User: The target is a bacterial type II toxin-antitoxin system MqsA family antitoxin: MECVICKNGTTEQGFVTFTLERKNVIVVFKNVPALVCENCGDFYLTEETTQMLLNKATKTLDKGVEFEIINLKLVA

The starting minibinder is: NNLLKSFLQSLIEFEKSGKGNGNRLGQMSIYFLLDFAENGSASDEEIEEMEDEIRKKVSHPKIREMGIRVVRIVLRKQ

Modelled complex:
Amino acid sequence: MECVICKNGTTEQGFVTFTLERKNVIVVFKNVPALVCENCGDFYLTEETTQMLLNKATKTLDKGVEFEIINLKLVA
Amino acid sequence: NNLLKSFLQSLIEFEKSGKGNGNRLGQMSIYFLLDFAENGSASDEEIEEMEDEIRKKVSHPKIREMGIRVVRIVLRKQ
């Protein structure tokens, strides 16, 4: 699929790692499935992936921990 | 609703900057959803109005589509 931001690359199925930081809690999501543009590095999450990340972040915040690493390959 | 309006404004500014990438758009969307789950409340009518505002004011089709999908997640959570 063509990247609509840079208009010069294609998106391909890949995986990204990114960190969310909220209320002194750091959550690192590893191996998040995404469509990644090879040219500009943009990525796009599906609605399913977005909901899964939201659910997992909410659970981490409810635990009262300060740091958690969530590897999506281990839970998928 | 201040959170919904703030999210719309963030989409518009992201579109206008031309410096965004999908990483920031994804993070912005999840931060909004977390903020809304903790601090927000909206009627189904307010959510549907925000969908309409996104369709009218966000011209970039992928940013618009992602914005609408995020707002629909809010609707389904209620």
């Amino acid at each position: 699929m063509e990247c609509v931001i840079c208009k010069n690359g294609t998106t391909e199925q890949g995986f990204v790692t990114f960190t969310l930081e909220r209320k002194n809690v750091i959550v690192v999501f590893k191996n998040v499935p995404a469509l990644v543009c090879e040219n500009c590095g943009d990525f796009y999450l599906t609605e399913e992936t977005t909901q899964m990340l939201l659910n997992k972040a909410t659970k981490t915040l409810d635990k009262g921990v300060e740091f958690e690493i969530i590897n999506l390959k281990l839970v998928a | 609703n201040n959170l919904l309006k703030s999210f719309l404004q963030s989409l518009i500014e992201f579109e206008k900057s031309g410096k965004g990438n999908g990483n920031r758009l994804g993070q912005m969307s999840i931060y909004f959803l977390l903020d809304f789950a903790e601090n927000g409340s909206a009627s189904d009518e307010e959510i549907e109005e925000m969908e309409d505002e996104i369709r009218k004011k966000v011209s970039h089709p992928k940013i618009r589509e992602m914005g609408i999908r995020v707002v629909r997640i809010v609707l389904r959570k209620q």

Model: Every structure and binding outcome here comes from prediction, not measurement.

User: If the binder carries p.Leu34Asp + p.His60Phe, does binding get stronger?

Model: No, it is predicted to weaken, and no reliable pose emerges. Binder Leu34, in helix 2, rests against target Arg22, Leu54 and Ala57, while the binder's loop residue His60 hydrogen-bonds to target Val4's backbone. Burying a charge or losing that bond could each be responsible.

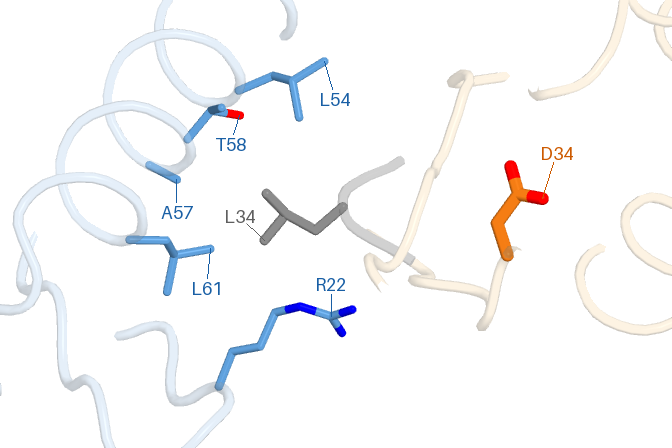
The p.Leu34Asp mutation is overlaid on the baseline pose, old side chain gray and new orange, with target Arg22, Leu54 and Ala57 in blue. Throughout, dashed lines are the polar contacts of just the one model drawn; the text counts only contacts that most of the models share.

User: Does binding get worse or better with p.Ile73Val?

Model: Most likely neither, as modelled. Binder Ile73, in helix 4, touches target Glu47, Thr50 and Gln51. The shorter valine keeps only Glu47, suggesting the others contribute little here. The starting design remains the baseline.

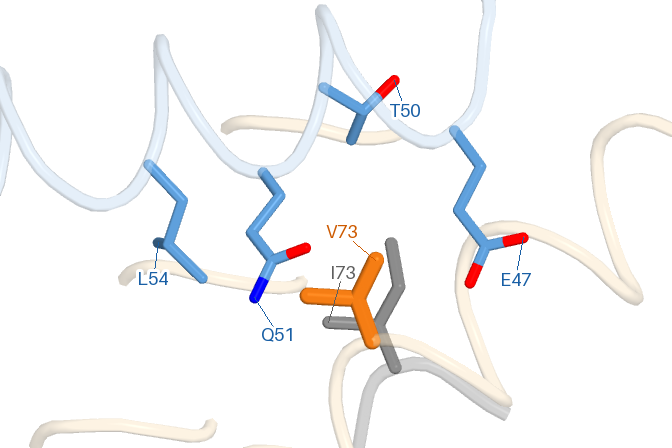
The p.Ile73Val mutation appears with target Glu47, Thr50 and Gln51.

User: Suppose p.Leu33Met + p.Arg69Pro is present. Is this a poorer binder?

Model: Yes, a poorer one in the prediction, with an uncertain pose. Binder Leu33 meets target Leu54, and binder Arg69 grazes target Glu47. Proline may disrupt helix 4, but this mutant cannot separate the two mutations.

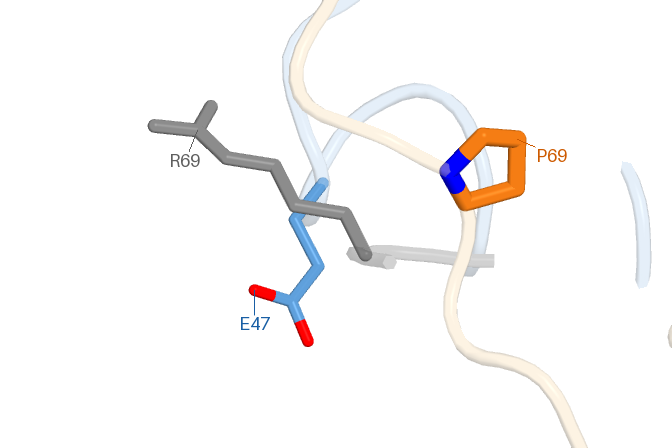
The p.Arg69Pro mutation is overlaid on the baseline pose near target Glu47.

User: After p.Ile30Phe, does binding go down?

Model: Yes, predicted binding goes down, with no dependable pose. Binder Ile30 nestles among target Phe18, Leu20, Thr50 and Leu53, a largely hydrophobic patch that may lack room for a rigid ring.

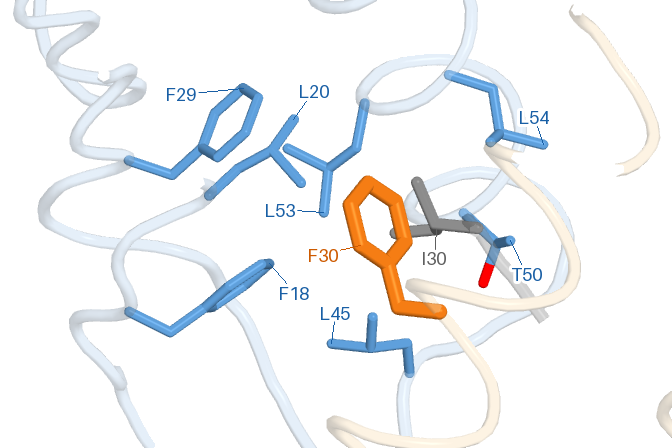
The p.Ile30Phe mutation appears among target Phe18, Leu20, Thr50 and Leu53.

User: With p.Asn39Asp, does binding get stronger?

Model: No, it is expected to stay about the same. Either side chain only brushes target Arg22, so the added charge finds no steady partner. The baseline stands.

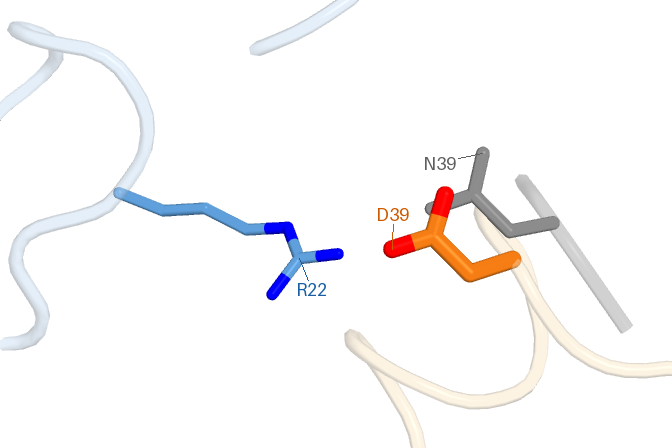
The p.Asn39Asp mutation is shown beside target Arg22.

User: Is binding worse or better with p.Leu33His?

Model: Worse, the prediction suggests, and the binder's placement is unclear. Binder Leu33 lies against target Leu54, and polar histidine is probably a poor partner for that hydrocarbon side chain.

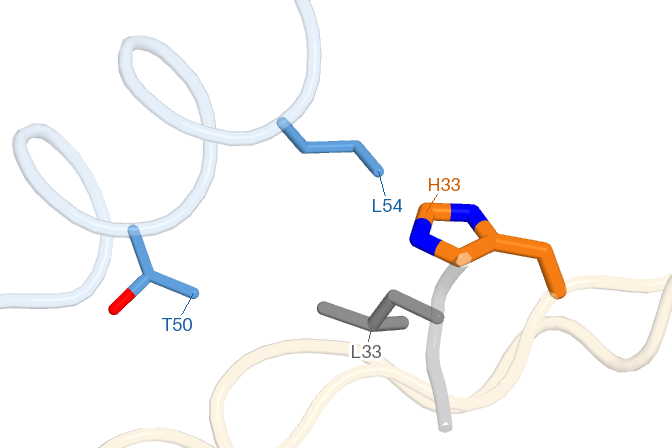
The p.Leu33His mutation is overlaid on the baseline pose near target Thr50 and Leu54.

User: Suppose the mutation is p.Leu34Ile. Does the binder become poorer?

Model: Yes, it is modelled as poorer, without a trustworthy pose. Isoleucine is still hydrophobic but branches nearer the backbone, so the fit against target Arg22, Leu54 and Ala57 seems to depend on leucine's shape.

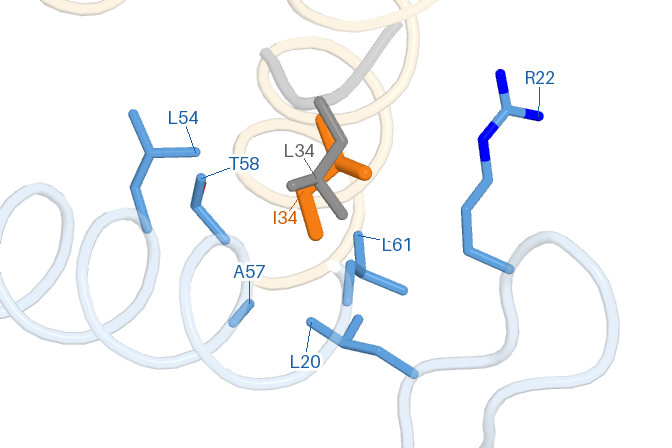
The p.Leu34Ile mutation appears with target Arg22, Leu54 and Ala57.

User: After p.Asp35Tyr + p.Glu38Tyr, does binding drop?

Model: Yes, computed binding drops, and the pose is unresolved. Both binder acids form salt bridges with target Arg22, and Glu38 also pairs with target Lys23. Neutral tyrosines cannot replace that charge pairing, a likely cause, though each mutation's share is unknown.

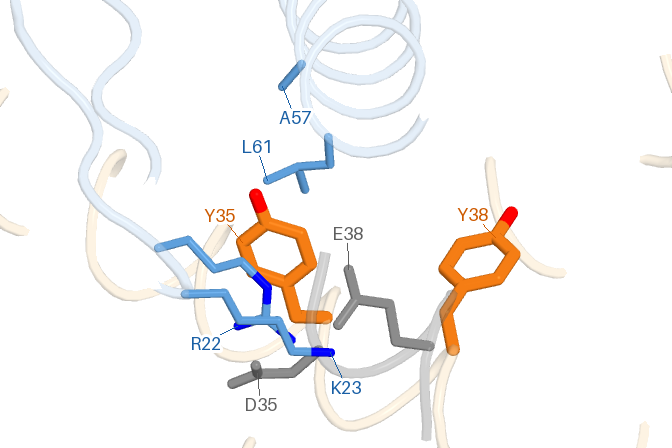
The p.Asp35Tyr + p.Glu38Tyr mutations are overlaid on the baseline pose near target Arg22 and Lys23.

User: If the binder carries p.Tyr31Asn, does binding strengthen?

Model: Yes, it is predicted to strengthen. Binder Tyr31 leans on target Leu20 and hydrogen-bonds to target Glu21's backbone, whereas asparagine only skims them. However, binder Asn23 gains contact with target Phe18 and a hydrogen bond to target Thr19's backbone, so removing the ring may let helix 2 settle better. This mutant becomes the baseline.

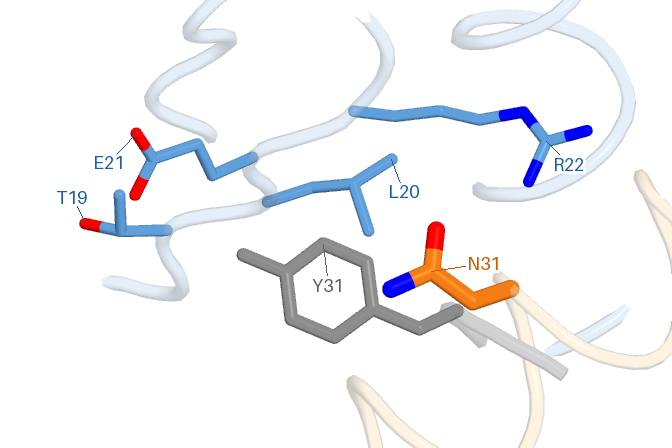
The p.Tyr31Asn mutation is shown beside target Leu20, Glu21 and Arg22.

User: Does p.Gln27Tyr make binding worse or better?

Model: Worse, by the prediction. Tyrosine keeps binder Gln27's contact with target Phe18, but both it and binder Asn23 lose their hydrogen bonds to target Thr19's backbone. An amide seems better suited to this strand.

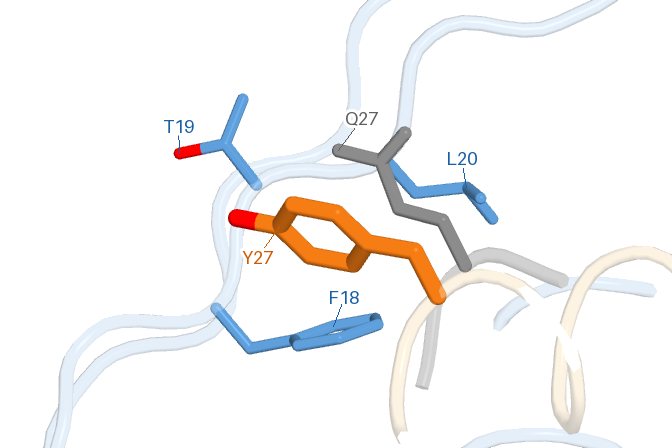
The p.Gln27Tyr mutation appears with target Phe18, Thr19 and Leu20.

User: Suppose p.Arg69Ile is present. Is the binder poorer?

Model: No, it is predicted to be far better. Binder Arg69 contacts only target Glu47, while isoleucine fits against Thr46, Glu47 and Thr50 on the target, perhaps because a compact nonpolar group covers that surface more snugly. Binder Gln27 also shifts its hydrogen bond to target Glu21's backbone, and binder Asn31 gains one to target Arg22. The mutation joins the baseline.

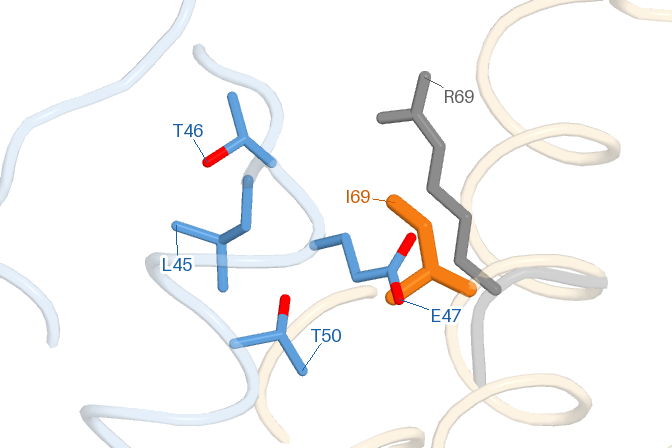
The p.Arg69Ile mutation is shown with target Thr46, Glu47 and Thr50.

User: After p.Gly20Ile + p.Lys77Gln, does binding go down?

Model: No, modelled binding goes up. Binder Ile20, in a loop, gains hydrophobic contact with target Ile5, which glycine hardly reaches. Binder Lys77 has no steady partner, and glutamine merely grazes target Gln51 and Leu54. Binder Ile30 also picks up target Thr50 and Leu54. Neither mutation can be credited alone, and both enter the baseline.

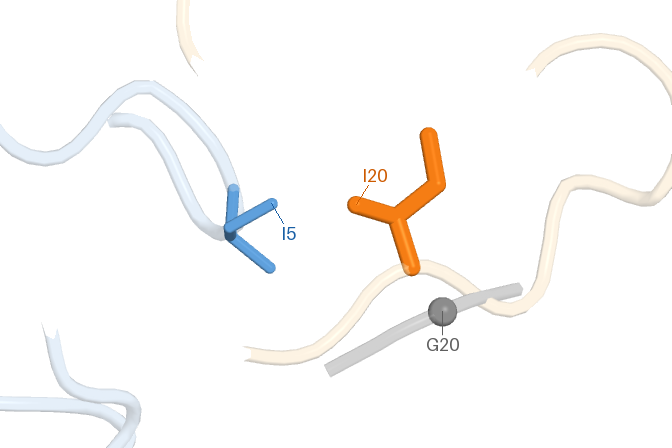
The p.Gly20Ile mutation appears beside target Ile5.

User: If the binder carries p.Lys62Glu, does binding get stronger?

Model: No, it is expected to weaken. Binder Lys62, in helix 4, forms a salt bridge with target Asp42 and a hydrogen bond to target Phe43's backbone. Glutamate still touches target Tyr44 but loses both bonds, and Asp42 probably repels it.

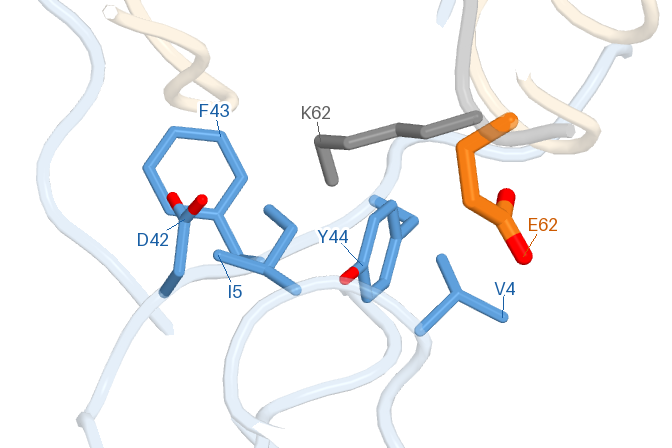
The p.Lys62Glu mutation is shown with target Asp42, Phe43 and Tyr44.

User: Is binding worse or better with p.Ile30Trp?

Model: Far worse, as computed. Tryptophan leaves target Phe18, Thr50 and Leu53 and reaches toward target Thr58 and Leu61, while binder Asn31 loses its hydrogen bonds to target Glu21 and Arg22. Like phenylalanine, it seems too bulky for isoleucine's niche.

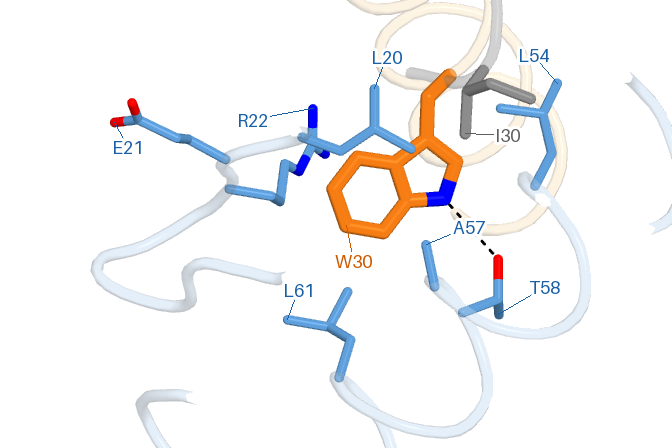
The p.Ile30Trp mutation appears among target Leu20, Leu54, Thr58 and Leu61.

User: Suppose the mutant is p.Asn23Gln + p.Lys62Glu. Is it a poorer binder?

Model: Yes, a poorer one is predicted. Binder Gln23 preserves asparagine's contacts, including the bond to target Thr19's backbone, while binder Glu62 again forfeits the bridge to target Asp42. The charge reversal hurts by itself, so it may explain this result too.

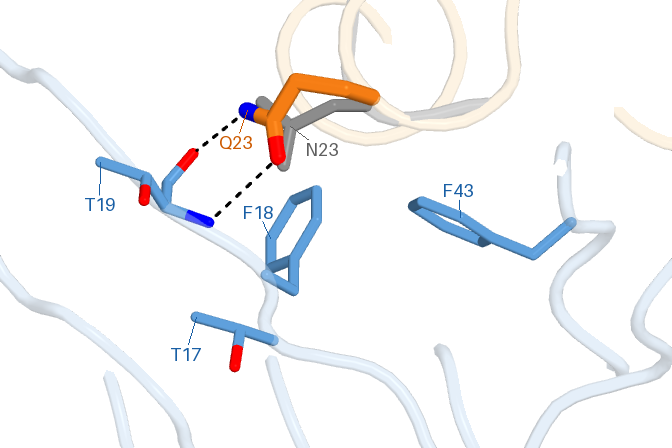
The p.Asn23Gln mutation is shown with target Phe18, Thr19 and Phe43.

User: After p.Leu33Phe, does binding fall?

Model: Yes, predicted binding falls. The ring still meets target Leu54, but binder Ile30 loses target Thr50 and binder Ile69 loses target Thr46. The extra bulk may nudge the neighboring surfaces apart.

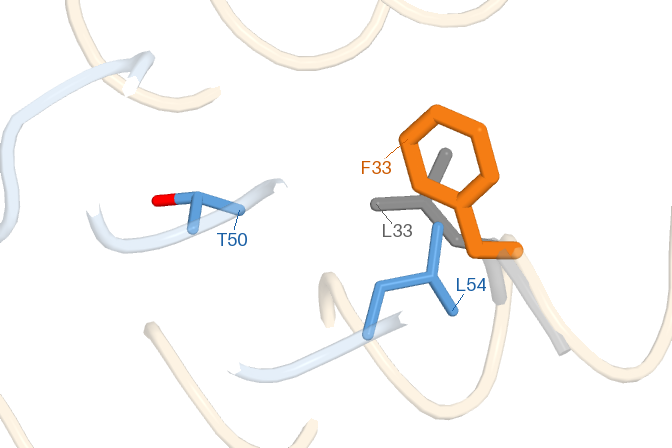
The p.Leu33Phe mutation appears beside target Thr50 and Leu54.

User: With p.Ile20Leu, does binding get stronger?

Model: No, it weakens in the model. Both side chains touch target Ile5, so the local contact does not explain it. Binder Ile30 loses target Thr50 and Leu54, which may reflect a shifted pose.

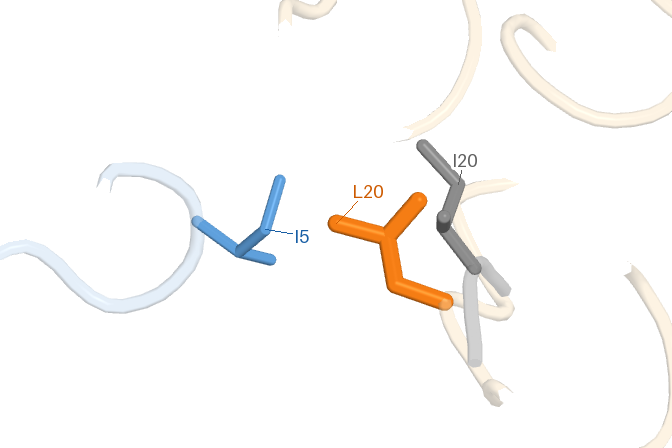
The p.Ile20Leu mutation is shown beside target Ile5.

User: Does binding get worse or better with p.Met66Gln?

Model: Most likely neither, going by the prediction. Binder Met66 rests on target Thr50, and glutamine hydrogen-bonds to it instead, apparently an even trade. The baseline keeps methionine.

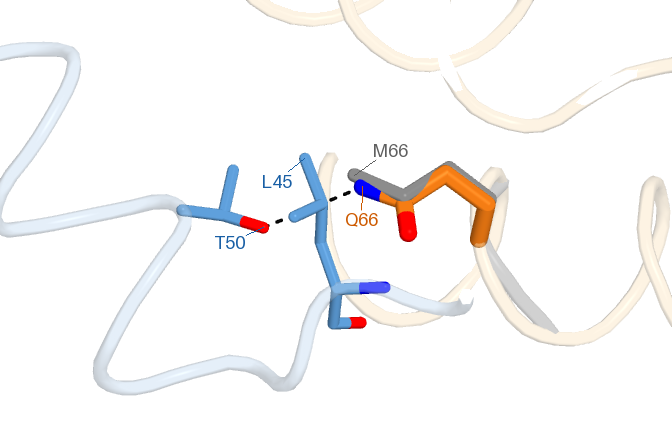
The p.Met66Gln mutation appears with target Leu45 and Thr50.

User: Suppose p.Gly22Arg is present. Does the binder become poorer?

Model: Yes, far poorer in the prediction. Binder Gly22 makes a backbone hydrogen bond to target Asp42. Arginine presses against target Gly41, Asp42 and Phe43 without that bond, and binder Ile30 loses target Leu53. Having no side chain probably lets glycine approach closely.

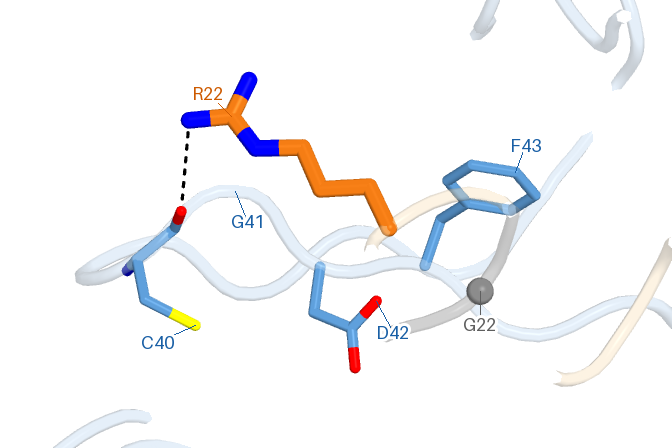
The p.Gly22Arg mutation appears near target Gly41, Asp42 and Phe43, with the baseline binder overlaid on the mutant's pose.

User: Which design ranks best overall?

Model: The one carrying p.Gly20Ile + p.Tyr31Asn + p.Arg69Ile + p.Lys77Gln, which has a confidently modelled interface and is predicted to bind far better than the start: NNLLKSFLQSLIEFEKSGKINGNRLGQMSINFLLDFAENGSASDEEIEEMEDEIRKKVSHPKIREMGIIVVRIVLRQQ

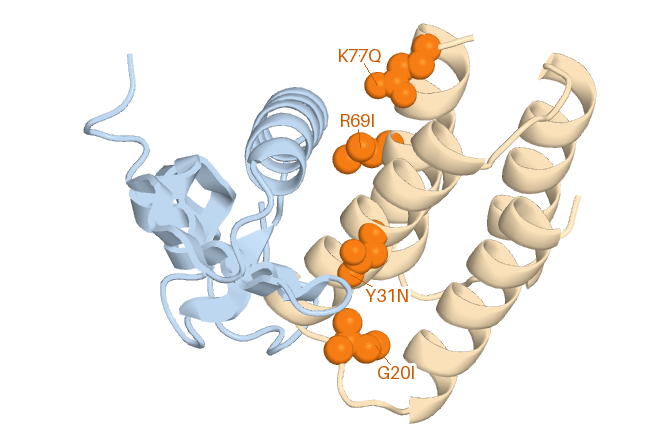
The whole final complex shows the target in pale blue and the binder in pale orange, with side chains that differ from the start as orange spheres.

User: What does this target want from a binder?

Model: The predictions favor a closely fitted aliphatic center on helix 2: binder Ile30 against target Phe18, Leu20 and Leu53, with binder Leu33 and Leu34 on target Leu54. Beside it, they favor amides at binder positions 23, 27 and 31, which hydrogen-bond along the target strand from Thr19 to Arg22.

Farther out, they favor binder Ile69 against target Thr46, Glu47 and Thr50, binder Ile20 against target Ile5, and binder Gly22 next to target Asp42. Charges are complementary, with binder Lys62 facing target Asp42, and binder Asp35 and Glu38 facing the target's Arg22 and Lys23 patch. Binder positions 39, 66 and 73 tolerate the modest changes tried.

On the binder, the predictions disfavor aromatic rings at 27, 30, 31 and 33, a bulky residue at 22, an acid at 62, and replacing both acids at 35 and 38 with tyrosine. Even exchanging leucine and isoleucine at 20 or 34 lowers predicted binding, so shape appears to matter alongside hydrophobicity.